A tryptophan on a loop, just ahead of a pair of cysteines, marks one edge of the site on this target, a thioredoxin family protein from Anaerofustis. The binder is an antibody Fv. All structures and binding outcomes here come from computation, and none has been measured.

Target sequence: MKEDLNIIILTTNWCPHCRKMERVLDNLGVKYKNYDIYKNSEITNKYPLLKLPTTYFLKGEEVVFLIKGTKEEKEVKSLIDKYFV

Starting binder: VH: QVHLVQSGSELKKPGASVKVSCKASGYSDTIPVIKWVRQAPGQGLEWMGWIFTEYAKPAYAQGFTGRFVFSLDTSVDTAFLEISSLKTEDTGIYYCATELYEVPEEVNPVDIKKAVWGRGTLVTVSS VL: QSVLTQPPSASGTPGQSVNISCSGSSSNIRFTEVYWYQQLPGTAPKLLIYRNNKRPSGVPDRFSGSKSDTSASLAISGLRSEDEADYYCATSERGTSSVLFGGGTKLTVL

Structure prediction before any mutation:
Amino acid sequence: MKEDLNIIILTTNWCPHCRKMERVLDNLGVKYKNYDIYKNSEITNKYPLLKLPTTYFLKGEEVVFLIKGTKEEKEVKSLIDKYFV
Amino acid sequence: QVHLVQSGSELKKPGASVKVSCKASGYSDTIPVIKWVRQAPGQGLEWMGWIFTEYAKPAYAQGFTGRFVFSLDTSVDTAFLEISSLKTEDTGIYYCATELYEVPEEVNPVDIKKAVWGRGTLVTVSS
Amino acid sequence: QSVLTQPPSASGTPGQSVNISCSGSSSNIRFTEVYWYQQLPGTAPKLLIYRNNKRPSGVPDRFSGSKSDTSASLAISGLRSEDEADYYCATSERGTSSVLFGGGTKLTVL
Repeated sequence: MKEDLNIIILTTNWCPHCRKMERVLDNLGVKYKNYDIYKNSEITNKYPLLKLPTTYFLKGEEVVFLIKGTKEEKEVKSLIDKYFV
Repeated sequence: QVHLVQSGSELKKPGASVKVSCKASGYSDTIPVIKWVRQAPGQGLEWMGWIFTEYAKPAYAQGFTGRFVFSLDTSVDTAFLEISSLKTEDTGIYYCATELYEVPEEVNPVDIKKAVWGRGTLVTVSS
Repeated sequence: QSVLTQPPSASGTPGQSVNISCSGSSSNIRFTEVYWYQQLPGTAPKLLIYRNNKRPSGVPDRFSGSKSDTSASLAISGLRSEDEADYYCATSERGTSSVLFGGGTKLTVL
């Protein structure tokens, strides 16, 4: 597990692409916080909703990169390895 | 320049319906969210809710879950607010608003590039 | 029901500074982001401050925002006659999709 990696995923309970992206993160073995943007919309003040899902990869509260929608497991791992040593 | 152009003033009687439009123009980026805010005469701002444009899925503030409907027609880049069974206390100015975000490809990407409000639509409900 | 409290009015003379307060609670301001809006007479609101202290492009740096615990403040330095307007704070209520606006402060420039 990469040190200092925090992941936030903005989702809804009815979003199929959100479930796909969660499976990608699960398969990579990374921990993340799921926010339903219709139940906790205040999170979008800090981490805007750009698409469903929007996944933010953070050091502390600082955004390092984000993913709009879904990406393949290998691509996500490559991005994590690139930006989180 | 991004503009939100709202429909003109409406004069209605109690029990009628009204549909306010909010057309987005002059933009090159997708607008993810349209927000709705109400202002009664001589009063402050009141949050009504928002609609996510990708799925046309609204979220309503408490107090606006009944007679108020947000919708979209993405073919003409227009959001709508419909108010049914109008009451005199619905009198006010109805604003639409959005933010466009700067999403650079590197660290710390997501600041507001531009915040945009429509000029408002006055809805007057009187007998 | 949560409320954001602002003074109903404020005043200053050109060149001076003024602060407009916004009092909330632990269910909002302590843990959520504060926004400030300016509404000039007869016009739509305009965003002045977002995420507590950030200015959008085009907002002069004489407008600044801050928060401490459950309160927020808008500071306007180098006050000008065109600053005469209504000012609203806003923030989210935690665990909801609701935004709260303060009642507004009418700023008069004497």

H: and L: mark the binder's heavy and light chains, numbered sequentially along each, and residues without a prefix belong to the target. At the start, the heavy chain covers W14, I37, Y38 and the loop from P48 to L52, while the light chain meets the helix bearing E42, N45 and K46. Each step edits the working design, the best so far, and is compared with it.

The first step is H:E54W/H:K57M/L:G95R. In CDR-H2, H:E54 touches K51 and hydrogen-bonds to the L52 backbone, while H:K57 lies against W14 and Y38, its backbone bonding to Y38. In CDR-L3, the L:G95 backbone bonds to E42. Following these edits, the binder is predicted to bind far less tightly. No reliable pose emerges, so no single edit can be blamed.

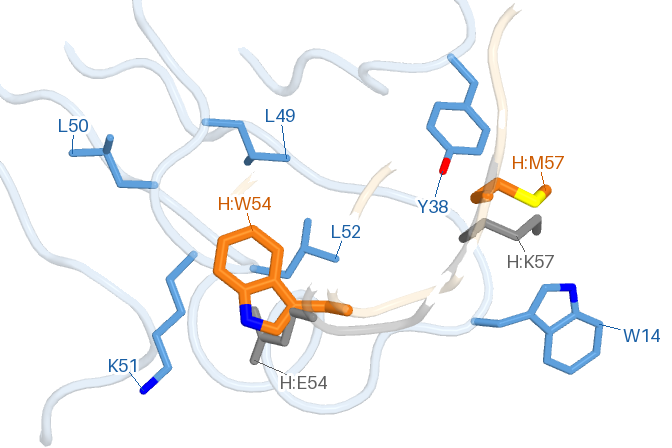
H:E54W/H:K57M near W14, Y38, K51 and L52, with old side chains gray, new ones orange and target residues blue. Dashes in these pictures mark polar contacts in a single prediction; only those that persist from model to model count as bonds in the text.

L:R94S replaces a CDR-L3 arginine that only grazes E42. The variant's predicted affinity comes out behind. Serine also grazes E42, and the L:Y35 hydrogen bond shifts to the backbone of N45. The arginine's positive charge may help near the acidic E42 even without close contact.

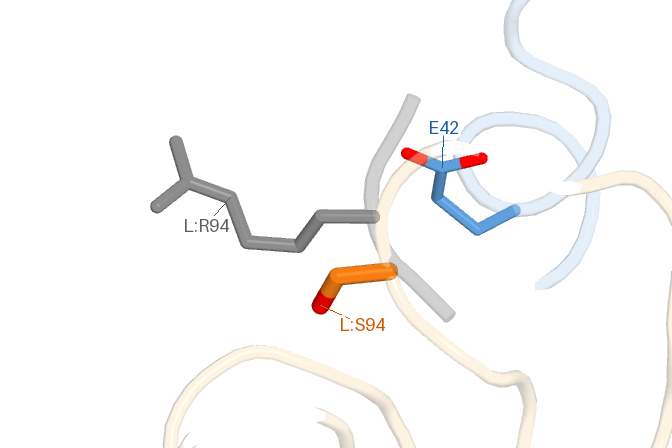
L:R94S beside E42.

H:S28T alters a CDR-H1 serine with no lasting target contact. The variant is computed to bind about as well as the working design. Threonine is equally detached, and the edit is not kept.

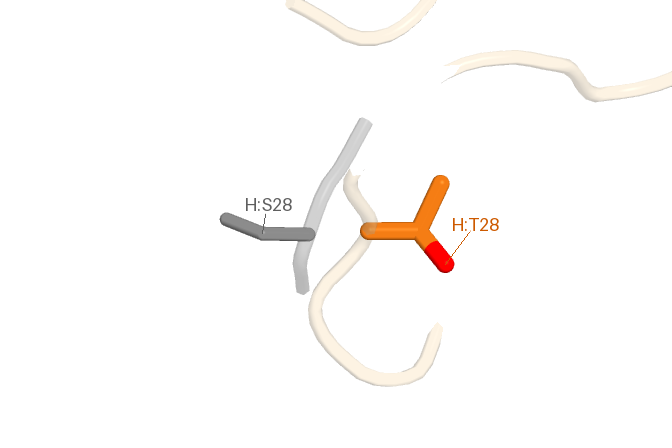
H:S28T, with no target residue close enough to draw.

H:K57D puts an acid in place of the lysine lying against W14 and Y38. The edit is predicted to compromise affinity severely, and the complex has no dependable pose. A short, charged aspartate probably cannot replace lysine's long chain and positive tip against aromatic rings.

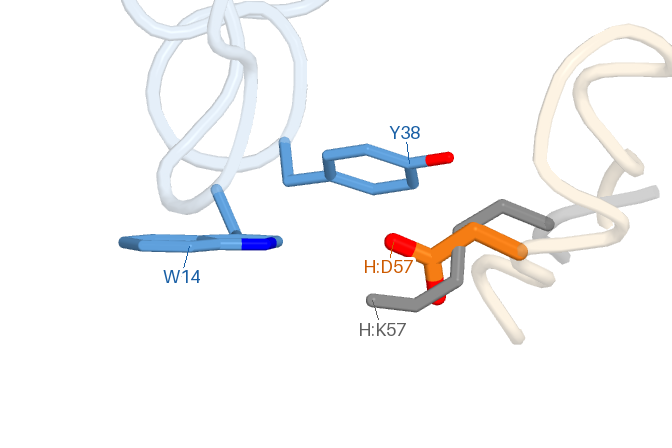
H:K57D beside W14 and Y38.

L:E33Y changes a CDR-L1 glutamate that touches N45 and forms a salt bridge with K46. Following this edit, the binder is expected to bind more tightly, and it becomes the working design. Tyrosine rests against both residues and makes a backbone hydrogen bond with N45, while nearby contacts rearrange. A broad ring covering the helix seems worth more than a salt bridge that must compete with water.

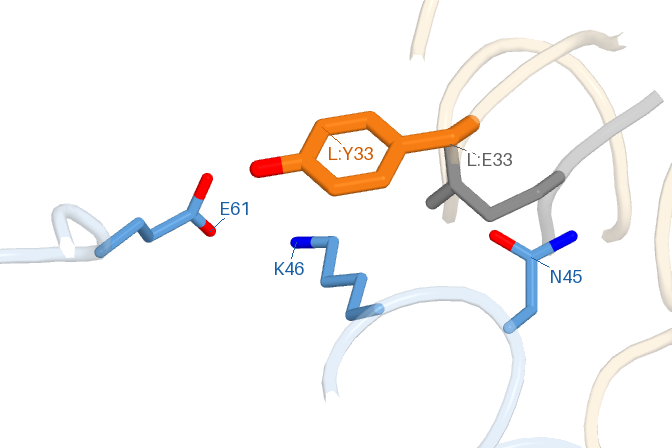
L:E33Y with N45, K46 and E61.

L:R94T returns to the arginine at the fringe of E42. Modelled affinity falls behind the working design's. Threonine remains at the fringe, and L:T32 loses its hold on N45. Serine and threonine both remove the positive charge, which may be their shared cost.

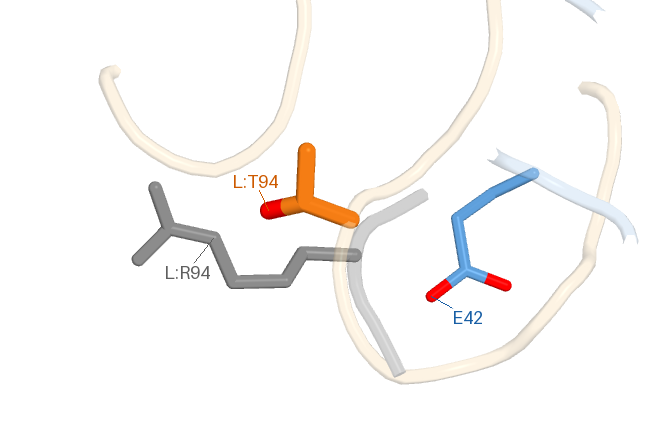
L:R94T beside E42.

Next comes H:V33Y/H:P109E/L:T32N. H:V33 in CDR-H1 brushes L49, H:P109 in CDR-H3 rests on V63 and F65, and L:T32 in CDR-L1 hydrogen-bonds to N45. This variant is a weaker binder by prediction. The tyrosine still only brushes L49, the glutamate hardly reaches V63, and the asparagine touches N45 without the bond. H:W50 also leaves I37, Y38 and L49. Any of these losses could contribute.

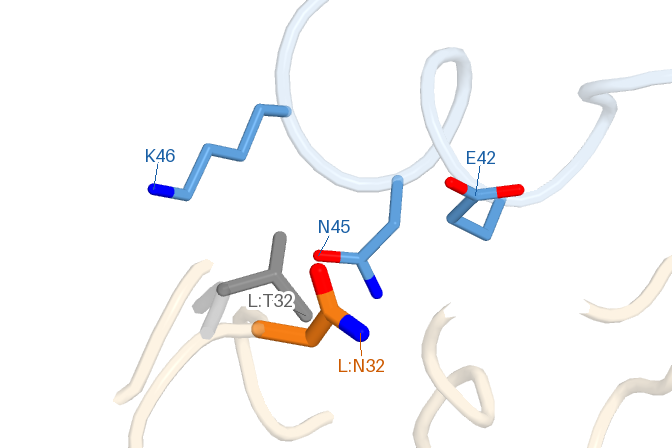
L:T32N with E42, N45 and K46.

H:S28T/L:T32L/L:S92Y changes the detached heavy-chain serine and two residues that hydrogen-bond to N45, of which L:S92 in CDR-L3 also touches E42. The combination boosts predicted affinity, and all three edits carry forward. Both bonds vanish, but leucine lies against N45 and tyrosine spans S41, E42 and N45. H:E54 also gains a salt bridge with K51. Since H:S28T alone made little difference, broader coverage of the helix is the likely benefit, though the two light-chain edits cannot be separated.

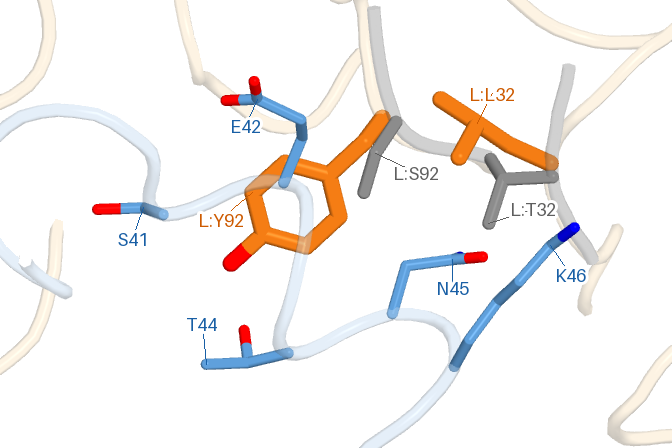
L:S92Y/L:T32L along S41, E42, N45 and K46.

L:S97Y enlarges a CDR-L3 serine that hydrogen-bonds to E42 and the K39 backbone. Following the edit, the binder is predicted to hold the target far less tightly. Tyrosine keeps the K39 bond and presses against K39 and N40, but the E42 bond and the H:E54 salt bridge disappear. This spot probably has room only for a small polar group.

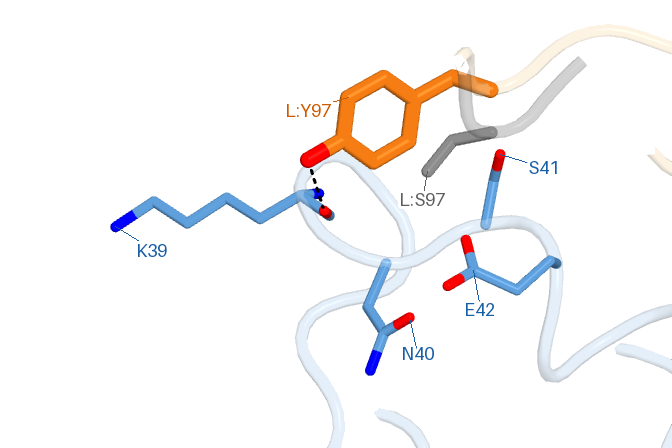
L:S97Y with K39, N40, S41 and E42.

H:K57M, now on its own, replaces the lysine against W14 and Y38. Its computed affinity comes out behind. Methionine still touches both rings, but the backbone bond to Y38 is gone. Taken with the aspartate result, this suggests that length preserves the packing while the positive charge adds something more.

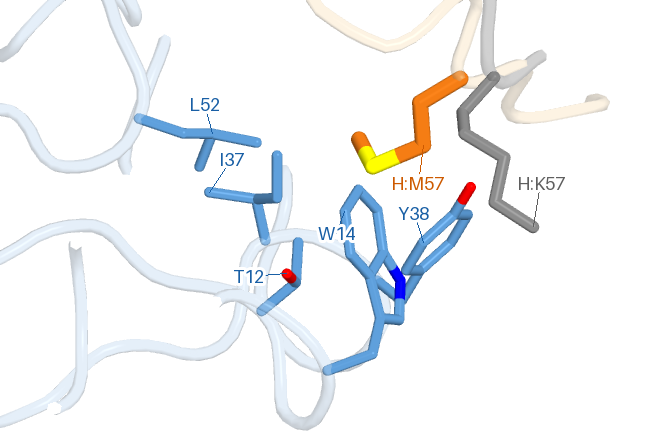
H:K57M with W14, I37, Y38 and L52.

L:F31W enlarges a CDR-L1 residue whose backbone hydrogen-bonds to K46. The variant is essentially no different in predicted binding and is set aside. That bond survives, although the H:E54 salt bridge lapses. A contact made through the backbone may care little which ring is attached.

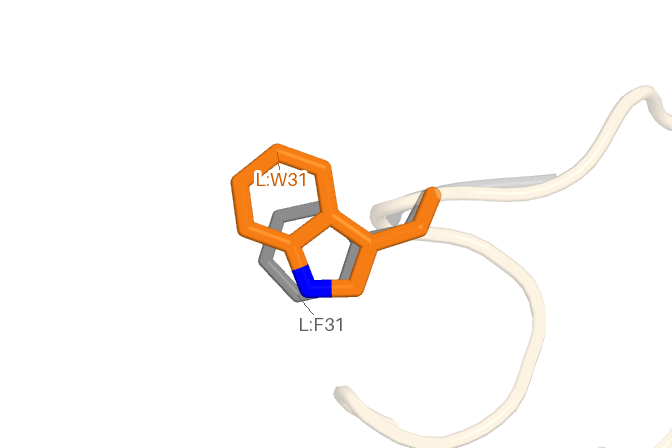
L:F31W, with no target residue near enough to draw.

H:V33F swaps the valine that brushes L49 for a ring. The edit compromises modelled affinity. Phenylalanine gains no firmer contact, while H:E54 loses its salt bridge and H:V110 leaves V63. Like tyrosine here earlier, it may add bulk that disturbs neighbours without engaging the target.

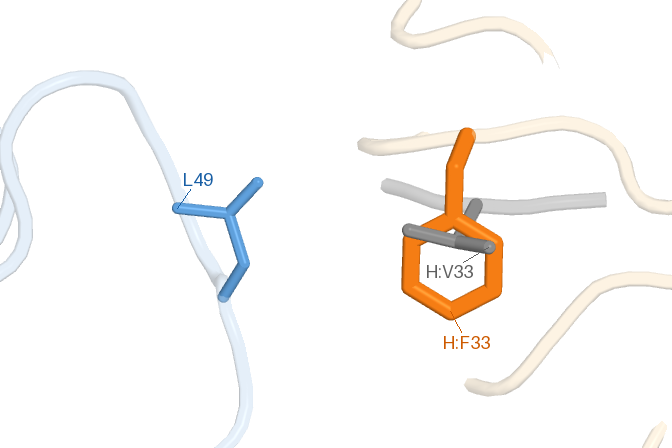
H:V33F beside L49.

L:Y92P removes the ring spanning S41, E42 and N45. The binder is then expected to bind less tightly. Proline reaches only E42 and N45, and L:S97 loses its bonds to K39 and E42. Reduced coverage and a constrained CDR-L3 backbone are both plausible causes.

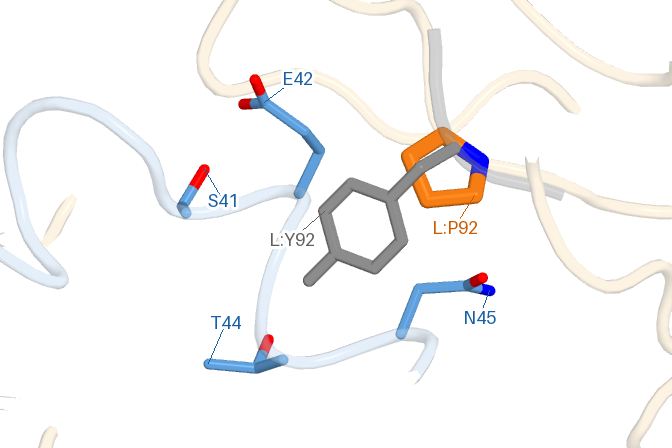
L:Y92P with S41, E42, T44 and N45.

H:F52Y adds a hydroxyl to the CDR-H2 ring nestled among L49, K51 and L52. Predicted affinity comes out ahead, and this becomes the working design. Tyrosine keeps those contacts and hydrogen-bonds to the L52 backbone. Satisfying a backbone polar group while preserving the ring's fit likely explains the gain.

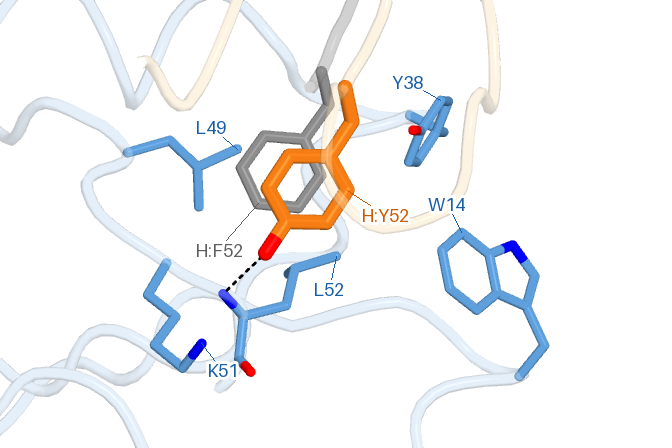
H:F52Y among Y38, L49, K51 and L52.

In H:E106V/H:K114E/L:Y92V, the CDR-H3 residue H:E106 skims Y83, H:K114 in the same loop has no stable contact, and L:Y92 covers S41, E42 and N45. The variant is modelled as roughly equal to the working design and is not adopted. H:V106 settles against Y83, H:E114 stays clear, and L:V92 gives up contact with S41. Gains and losses may cancel.

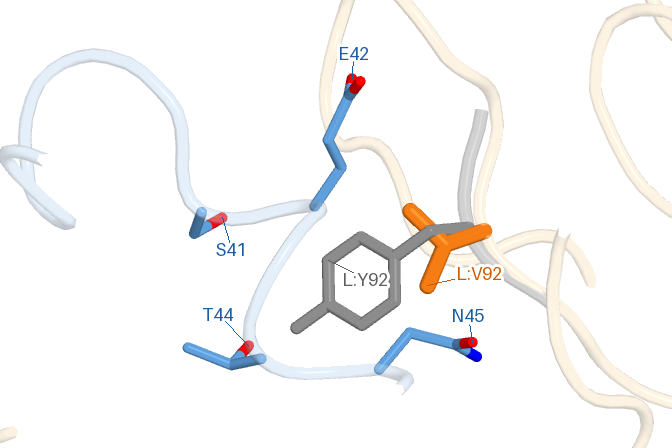
L:Y92V with S41, E42, T44 and N45.

H:P58F/H:Y101L/H:N108L alters a CDR-H2 proline at the edge of Y38 and two CDR-H3 residues, H:Y101 on P48 and L50, and H:N108 on V63. Together the edits sharply compromise predicted affinity. H:F58 stays peripheral, H:L101 loses P48, and H:L108 moves to V64 and F65. CDR-H2 also loses contacts with K51 and the H:K57 backbone bond to Y38. Both loops appear disturbed, but no edit is isolated.

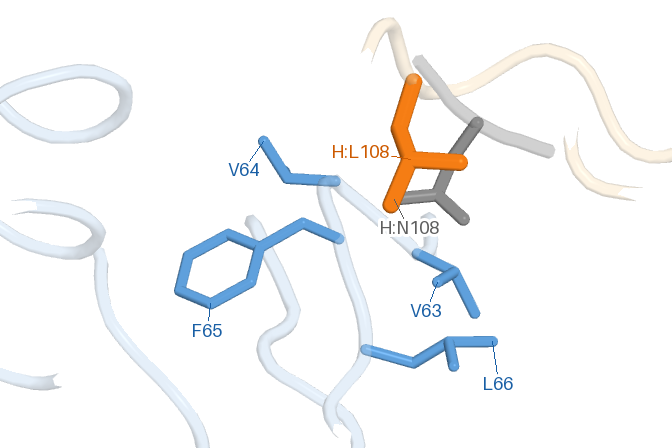
H:N108L beside V63, V64, F65 and L66.

H:A59P replaces a CDR-H2 alanine resting on Y38. Following this edit, the binder is computed to bind far less tightly. Proline still touches Y38, but H:K57 leaves W14, H:P32 leaves L50, and the K51 salt bridge breaks. Proline's rigid ring and missing backbone NH probably distort this part of the binder.

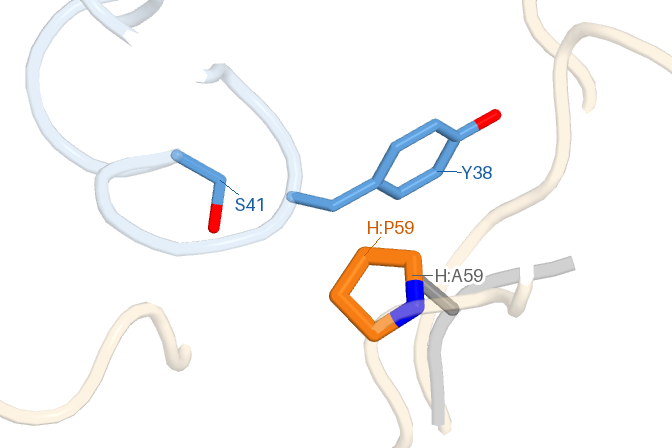
H:A59P with Y38 and S41.

H:N108P changes the CDR-H3 asparagine that touches V63. The edit largely spares predicted affinity and is not kept. Proline maintains the contact, suggesting that this position accepts its backbone constraint.

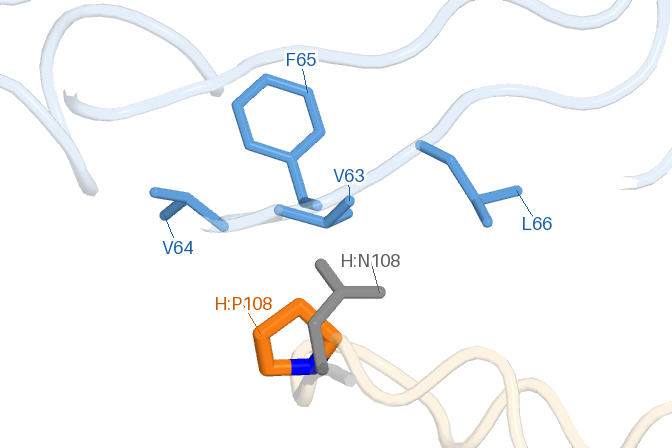
H:N108P beside V63, V64, F65 and L66.

The best design overall carries H:S28T/H:F52Y/L:T32L/L:E33Y/L:S92Y. It is predicted to bind far better than the start, with a confidently modelled interface.

Final binder: VH: QVHLVQSGSELKKPGASVKVSCKASGYTDTIPVIKWVRQAPGQGLEWMGWIYTEYAKPAYAQGFTGRFVFSLDTSVDTAFLEISSLKTEDTGIYYCATELYEVPEEVNPVDIKKAVWGRGTLVTVSS VL: QSVLTQPPSASGTPGQSVNISCSGSSSNIRFLYVYWYQQLPGTAPKLLIYRNNKRPSGVPDRFSGSKSDTSASLAISGLRSEDEADYYCATYERGTSSVLFGGGTKLTVL

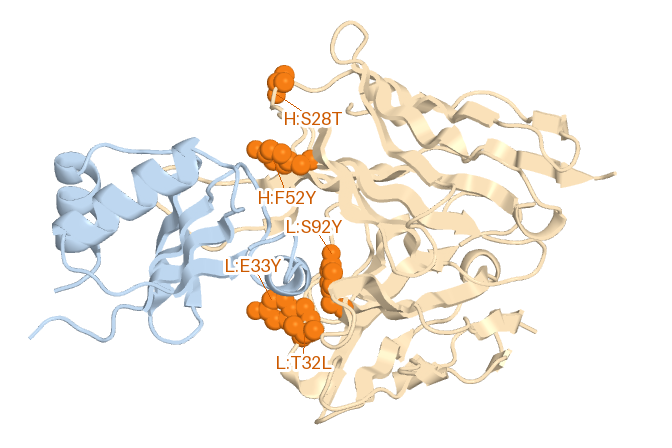
The final complex, with the target pale blue, the binder pale orange and side chains that differ from the start as orange spheres.

Against this target, the predictions favor broad side chains over the helix from S41 to K46: tyrosine at L:33 and, with less certainty about their separate contributions, leucine at L:32 and tyrosine at L:92. Beside them, they favor a small hydrogen-bonding serine at L:97 and arginine at L:94 near E42. The loop from P48 to L52 suits aromatic partners, especially a tyrosine at H:52 that bonds to the L52 backbone, with H:Y101 covering P48 and L50 and H:E54 pairing with K51. W14 and Y38 are best met by a long, positive lysine at H:57, supported by H:W50, H:Y55 and a small alanine at H:59. The changes to avoid are loss of the positive charge at H:57 or L:94, especially an acid at H:57, bulky rings at L:97 or H:33, and proline at H:59 or L:92.